# A minibinder against a thioredoxin-dependent peroxiredoxin

The target is a thioredoxin-dependent peroxiredoxin, an enzyme that reduces peroxides.

Target sequence: MSELKIGDPAPDFNLAADGGRTIKLSDCRGKAVVVYFYPKDDTPGCTTEAQSFSALKPEFDALGVRIIGISPDTAAKHDRFKAKHGLAVDLAADTDSATCAAYGVWAEKSMYGKTYMGVERSTFLIKADGTIAQIWRKVKVPGHAEAILEAARGL

Starting binder, 92 residues: SPEDEFLSEFAEFLNDYLTDEEKRRFFRDNPDYARRLYRSLRRLIRELGEEETVRLLAEALFDMLMRYGSLGPERSREIARAAAEFFVRLAR

Co-folded model of the target and the binder:
Amino acid sequence: MSELKIGDPAPDFNLAADGGRTIKLSDCRGKAVVVYFYPKDDTPGCTTEAQSFSALKPEFDALGVRIIGISPDTAAKHDRFKAKHGLAVDLAADTDSATCAAYGVWAEKSMYGKTYMGVERSTFLIKADGTIAQIWRKVKVPGHAEAILEAARGL
Amino acid sequence: SPEDEFLSEFAEFLNDYLTDEEKRRFFRDNPDYARRLYRSLRRLIRELGEEETVRLLAEALFDMLMRYGSLGPERSREIARAAAEFFVRLAR
């Protein structure tokens, strides 16, 4: 599968989300979008990342930039995750991993003789016209949301 | 298995907060750490209860992040507390 590049159209998606909603990327035209992929609700790294984006959401809102987190968890699990931690970001459910695969972030992971399929933590900054402005791969959680905000200011 | 799930989640935790070099140093010094931790947590939960086990694990994870990572004390303490709560729940 070809790897996505800066300038490529971001693959569309139409996913169930927290709060009984549906999120379709192509409905977001006219606004820049941060799409961040994370492995699993309610783990330490994923919780910290979601909390960091939630804390910065007012600044993203002031820029007119939408934030969407995507994981293979169900929308119902996203509801519980948001309620438990008071999260403010939209969470979309990629339960068949098809969107993760389309973005090239559904990967075989290996650590000390264990292999498993999972999401490689990644973030895509998507311009108002639907093209990719920046890509962060193999994301380390500390400072990441702040780096994304700074990049969004530079659009 | 529950143990395998714990091991996978501990690997993800290290991936989130340590560089590849920092992880290599950690595993060199601490072979088989996650498996030993899983088994110890199950015993400690029975003996001390969850709340005290969380406090003990939070201090151990804080020390690990300070020794092997580069986040500084404030971020390391926040992460260690959250991770300790998560891993104790996962081990019970």

The site on the target includes a helical patch at Pro44 and Gly45, a strand-and-loop surface bearing Met111, Tyr112 and Tyr116, and a loop from Lys138 to Pro142. Lys40, Lys109, Lys114 and Arg121 add positive charge. The binder meets this site mainly through its acidic helix 1, assisted by helices 2 and 5. All structures, and all judgments of whether a replacement helps, harms or preserves binding, are computed rather than measured.

## The Met111 surface and the Arg121 region

Modeling suggests that, upon F27A, the binder retains its affinity for the target. Phe27, in binder helix 2, rests against target Met111 and Tyr112, whereas alanine makes no lasting contact. The ring therefore appears dispensable, and the starting design remains the running best.

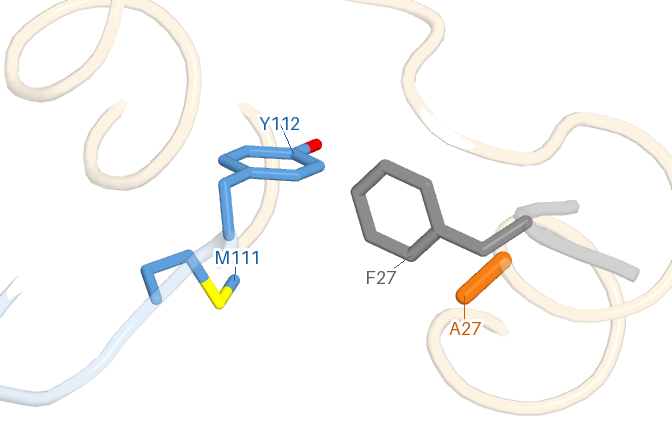
F27A beside target Met111 and Tyr112, with the old side chain gray, the new one orange and target residues blue. Dashes in these pictures mark polar contacts in a single prediction; the discussion ignores those that don't recur across predictions.

With S8I, the predicted association with the target improves. Ser8, in binder helix 1, only grazes target Tyr116, while isoleucine sits against it. A branched hydrocarbon probably covers the aromatic ring better than a small hydroxyl side chain can. This mutant becomes the running best.

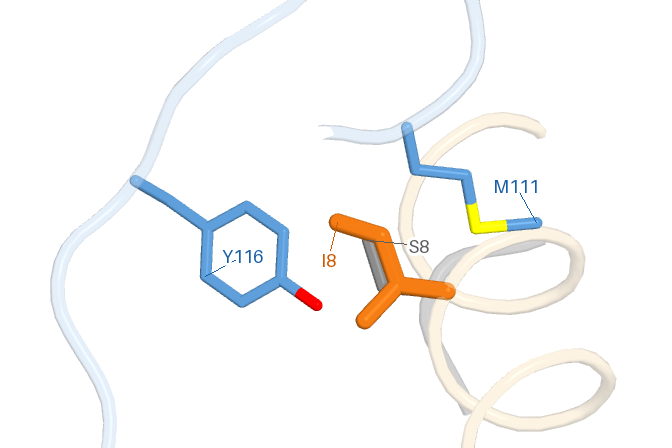
S8I with target Met111 and Tyr116.

The D16F mutant is predicted to lose much of its affinity. Asp16, in binder helix 1, forms a salt bridge with target Arg121 and a backbone hydrogen bond with Val141. Phenylalanine keeps the backbone bond and lies against target Gly45, Arg121 and Val139 through Val141, but cannot pair with the charge. Binder Tyr17 also loses its contact with target Pro142. Added nonpolar surface seems a poor exchange for the salt bridge, and Asp16 stays.

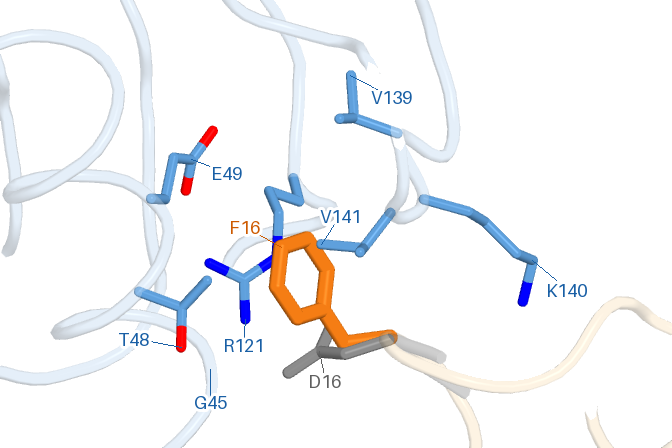
D16F with target Gly45, Arg121, Val139, Lys140 and Val141.

Modeling suggests that L7G raises the binder's affinity. Leu7, in helix 1, leans on target Tyr112, which glycine scarcely reaches. Meanwhile binder Ile8 gains contact with target Lys114, and binder Glu5 loses its salt bridge to target Lys40. Removing bulk may let the helix settle differently, though the contacts do not clearly explain the gain, and glycine usually destabilizes helices. The running best is now L7G/S8I.

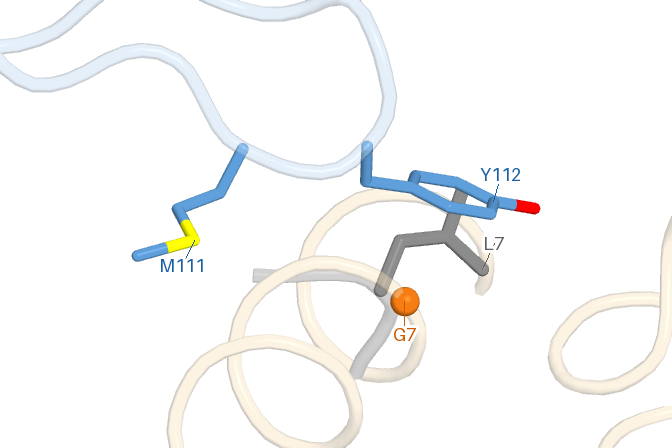
L7G with target Met111 and Tyr112.

## The middle of helix 1 and the following loop

With A11L/F13L, the computed association seems to hold. Binder Ala11 lies against target Met111, and binder Phe13 against target Pro44, but the leucines only brush these surfaces. Binder Glu12 and Asn15 draw away from Met111, while Ile8 shifts onto it from target Lys114 and Glu5 regains its salt bridge. These changes may offset one another, and neither replacement is kept.

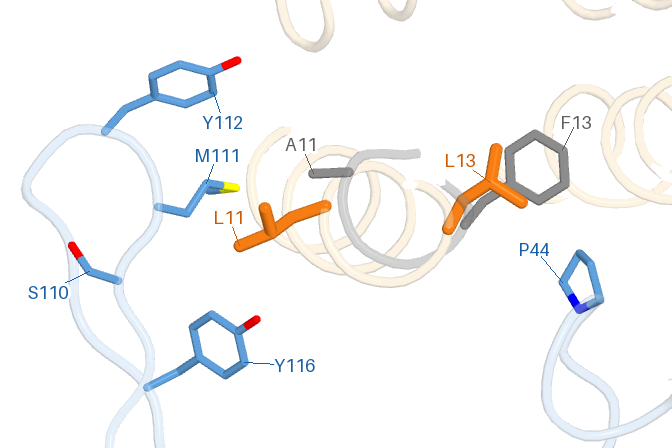
A11L/F13L with target Pro44, Ser110, Met111, Tyr112 and Tyr116.

The E12N/L18A mutant suffers a large loss of predicted affinity. In the running best, Glu12 pairs with target Lys109, hydrogen-bonds to Tyr116 and touches Met111. Leu18, in the binder loop after helix 1, makes a backbone hydrogen bond to target Lys140. The mutant cannot be placed reliably on the target, so its contacts are unknown and neither replacement can be blamed alone. Both are dropped.

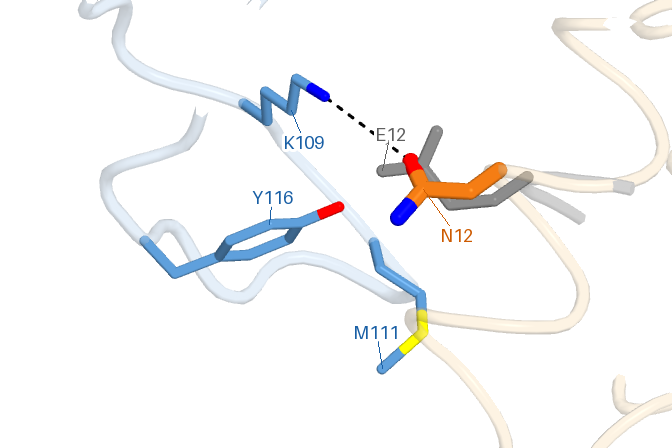
E12N with target Lys109, Met111 and Tyr116.

## Helix 5 and the Pro44 patch

Modeling suggests that, upon A83N, the binder loses a great deal of affinity. Ala83, in helix 5, sets its methyl group against target Pro44. Asparagine is larger and polar, but this mutant yields no trustworthy bound arrangement, so no contact explains the loss. The running best remains L7G/S8I.

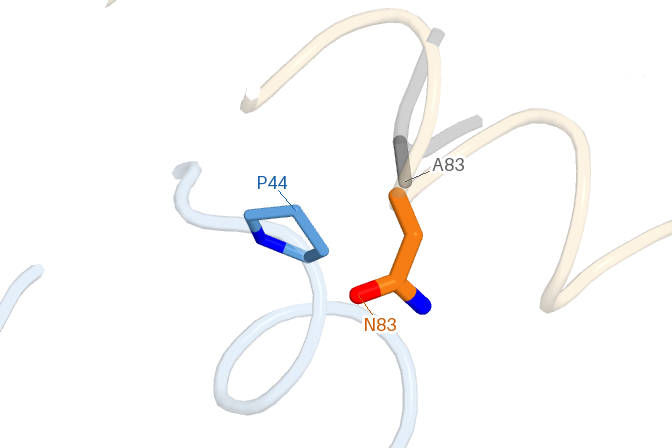
A83N, laid onto the earlier design's pose, with target Pro44.

With G7L/F86Y, the modeled association deteriorates. Tyr86, in binder helix 5, covers target Thr43 and Pro44 as phenylalanine does. Restored Leu7 touches target Tyr112 again and the Glu5 salt bridge returns, but binder Ile8 leaves target Lys114, and binder Glu12 and Asn15 leave target Met111. Since leucine already ranks below glycine at position 7, the reversal could account for the decline, leaving the effect of tyrosine unresolved. Neither is carried forward.

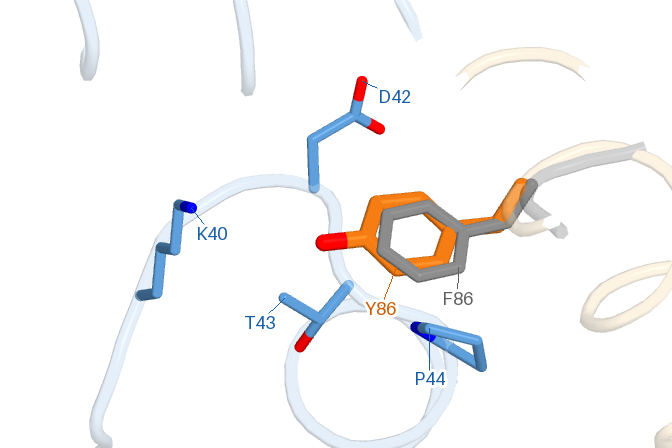
F86Y with target Lys40, Asp42, Thr43 and Pro44.

## Polar contacts at Lys140 and Lys109

The N15M/D20K mutant is expected to lose affinity sharply. Methionine in binder helix 1 preserves Asn15's contact with target Met111 and its backbone bond to Lys140, but gives up the side-chain hydrogen bond to that lysine. In binder helix 2, Asp20 forms a salt bridge with the same lysine, while Lys20 finds no steady partner. Removing polar partners and adding positive charge near a basic loop plausibly both hurt, though their shares cannot be separated. The pair is dropped.

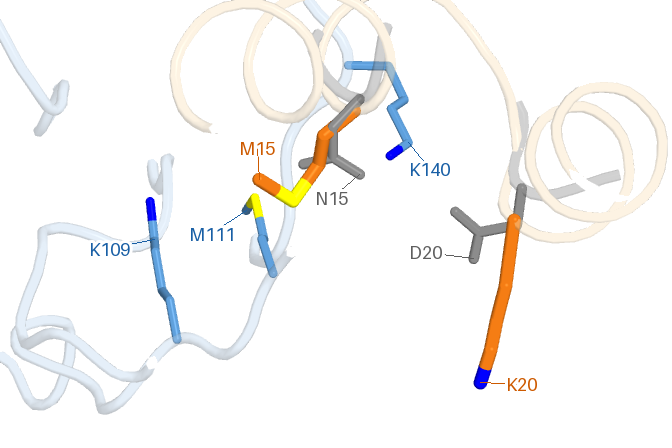
N15M/D20K with target Lys109, Met111 and Lys140.

Modeling suggests that the binder retains its affinity upon E12Q. Glutamine at this helix 1 position exchanges the salt bridge with target Lys109 for a hydrogen bond, and lets go of target Met111 and Tyr116. A neutral polar side chain of the same length apparently suffices, so lost charge alone is unlikely to explain E12N/L18A. The running best keeps Glu12.

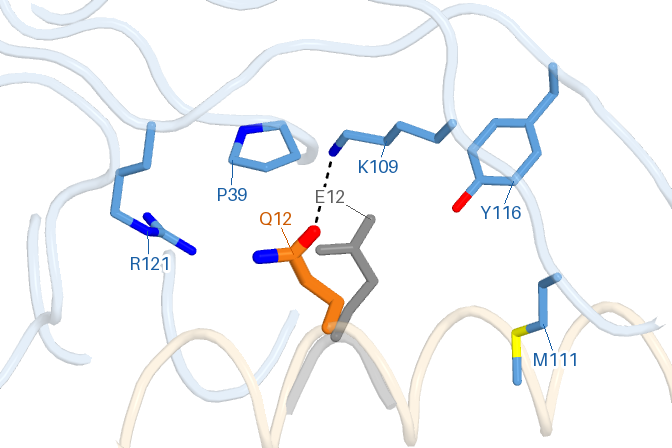
E12Q with target Pro39, Lys109, Met111, Tyr116 and Arg121.

## Around Pro44 and Pro142

With F13N, the predicted association deteriorates severely. The ring of Phe13, in binder helix 1, lies on target Pro44, whereas asparagine only skims Pro44 and Gly45. Binder Ile8, Asn15 and Tyr17 also lose contact with target Lys114, Met111 and Gly45, respectively. Since leucine is tolerated in A11L/F13L, position 13 may need hydrophobic bulk more than aromaticity. Phe13 stays.

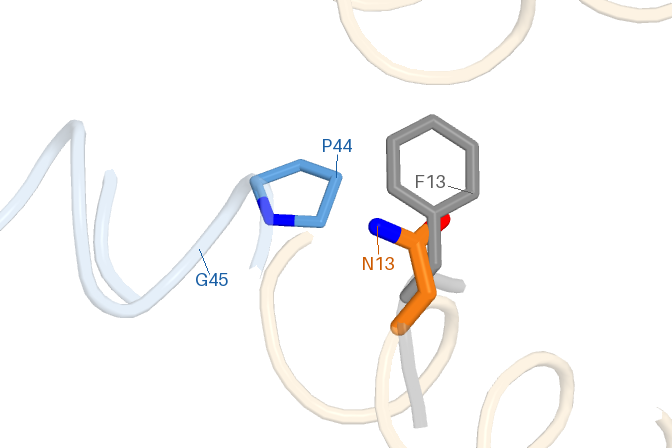
F13N with target Pro44 and Gly45.

The R75L/A83N mutant gains predicted affinity. In binder helix 5, Arg75 hardly reaches target Pro142 and Gly143, while leucine settles against Pro142. Asn83 contacts target Pro44, as alanine does. Elsewhere, binder Asp20 gains a salt bridge to target Lys138, binder Phe27 meets target Tyr112, and binder Ile8 moves from target Lys114 to Met111. Binder Glu12 and Phe13 lose their close contacts with Met111 and Pro44, respectively.

Because A83N alone fares badly in the same background, R75L makes the difference, perhaps by giving the proline a nonpolar partner and removing positive charge near a basic loop. Whether Asn83 helps or is merely tolerated beside Leu75 is unknown. Both replacements join the running best.

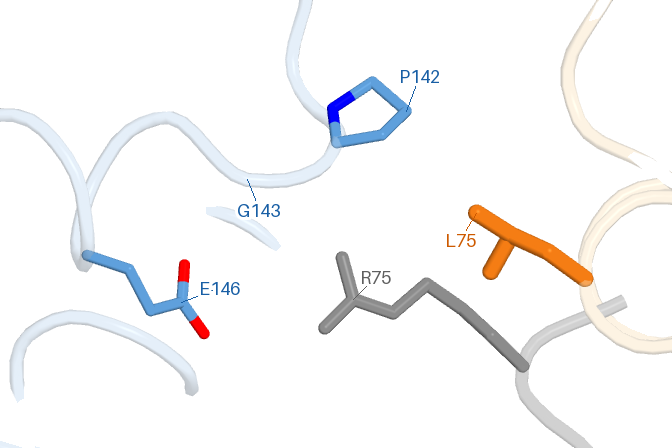
R75L with target Pro142, Gly143 and Glu146.

## Along helix 1

Modeling suggests that A11F leaves affinity about where it is. In the running best, Ala11 of helix 1 makes only glancing contact with the target, while phenylalanine reaches firmly to target Ser110, Met111 and Tyr116. There seems to be room for a large side chain, as with leucine earlier, but the contacts do not explain why filling it brings no gain. Ala11 stays.

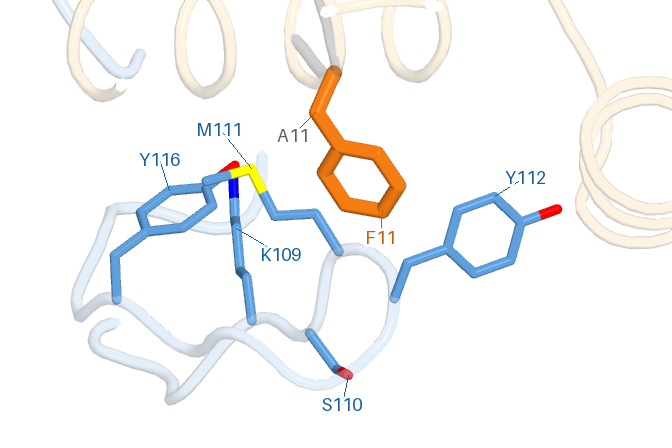
A11F with target Lys109, Ser110, Met111, Tyr112 and Tyr116.

With Y17Q, the computed association weakens greatly. Tyr17, at the end of binder helix 1, rests on target Pro142. Aromatic rings make good partners for proline, and a flexible amide probably cannot offer the same surface, although the mutant's placement is too uncertain to show this. Tyr17 is retained.

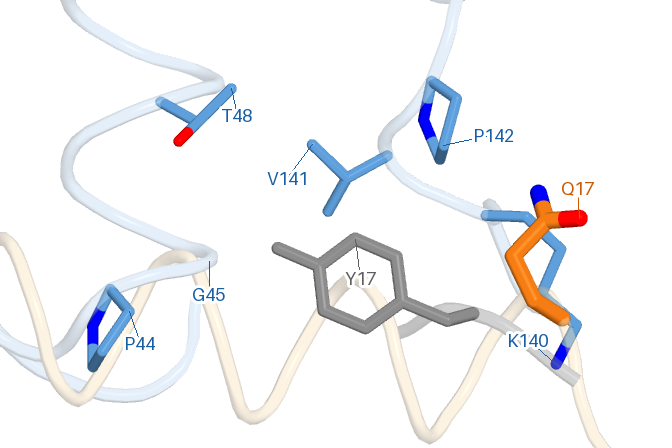
Y17Q, laid onto the earlier design's pose, with target Gly45, Thr48, Val141 and Pro142.

The E5L mutant is predicted to bind far more weakly. Glu5, early in binder helix 1, has only marginal contact with target Lys40 in the running best, and the leucine mutant has no dependable bound model. The contacts do not explain so large a loss, though reduced negative charge opposite a basic site may contribute. The replacement is not kept.

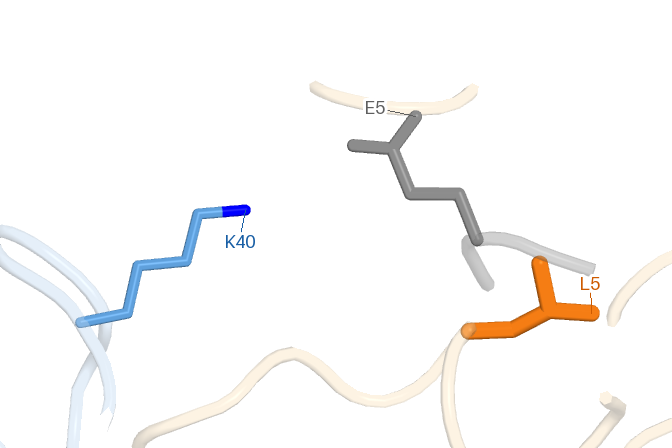
E5L, laid onto the earlier design's pose, with target Lys40.

## The whole interface

The best design overall is L7G/S8I/R75L/A83N. It ranks far above the start in predicted binding, and its interface is modeled with confidence.

Final sequence: SPEDEFGIEFAEFLNDYLTDEEKRRFFRDNPDYARRLYRSLRRLIRELGEEETVRLLAEALFDMLMRYGSLGPELSREIARANAEFFVRLAR

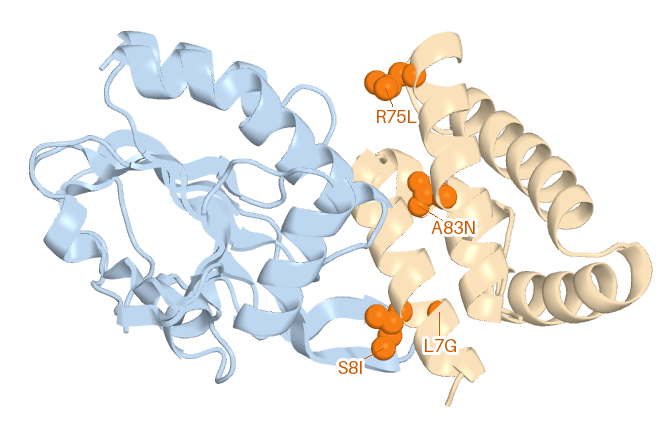
The final complex, with the target pale blue, the binder pale orange and the L7G/S8I/R75L/A83N replacements as orange spheres.

The predictions favor a binder that offers acidic and polar groups to the target's positive charges. The clearest case is binder Asp16, paired with target Arg121 and bonded through its backbone to Val141. Binder Asn15 and Asp20 are favored together beside the target's Lys138 and Lys140, position 12 accepts glutamate or glutamine opposite target Lys109, and Glu5 is preferred to leucine despite its slight contact.

They also favor nonpolar cover for the target's rings: binder Ile8 at Tyr116 and neighboring Met111, binder Tyr17 and Leu75 at Pro142, and a hydrophobic residue at binder position 13 near Pro44, which binder Phe86 also covers. Glycine outranks leucine at position 7, while positions 11 and 27 tolerate changes in size. The replacements to avoid are those that remove Asp16's charge, put polar amides at 13 or 17, strip the polar partners from the target's basic loop, shorten Glu12 and Leu18 together, or introduce Asn83 without Leu75.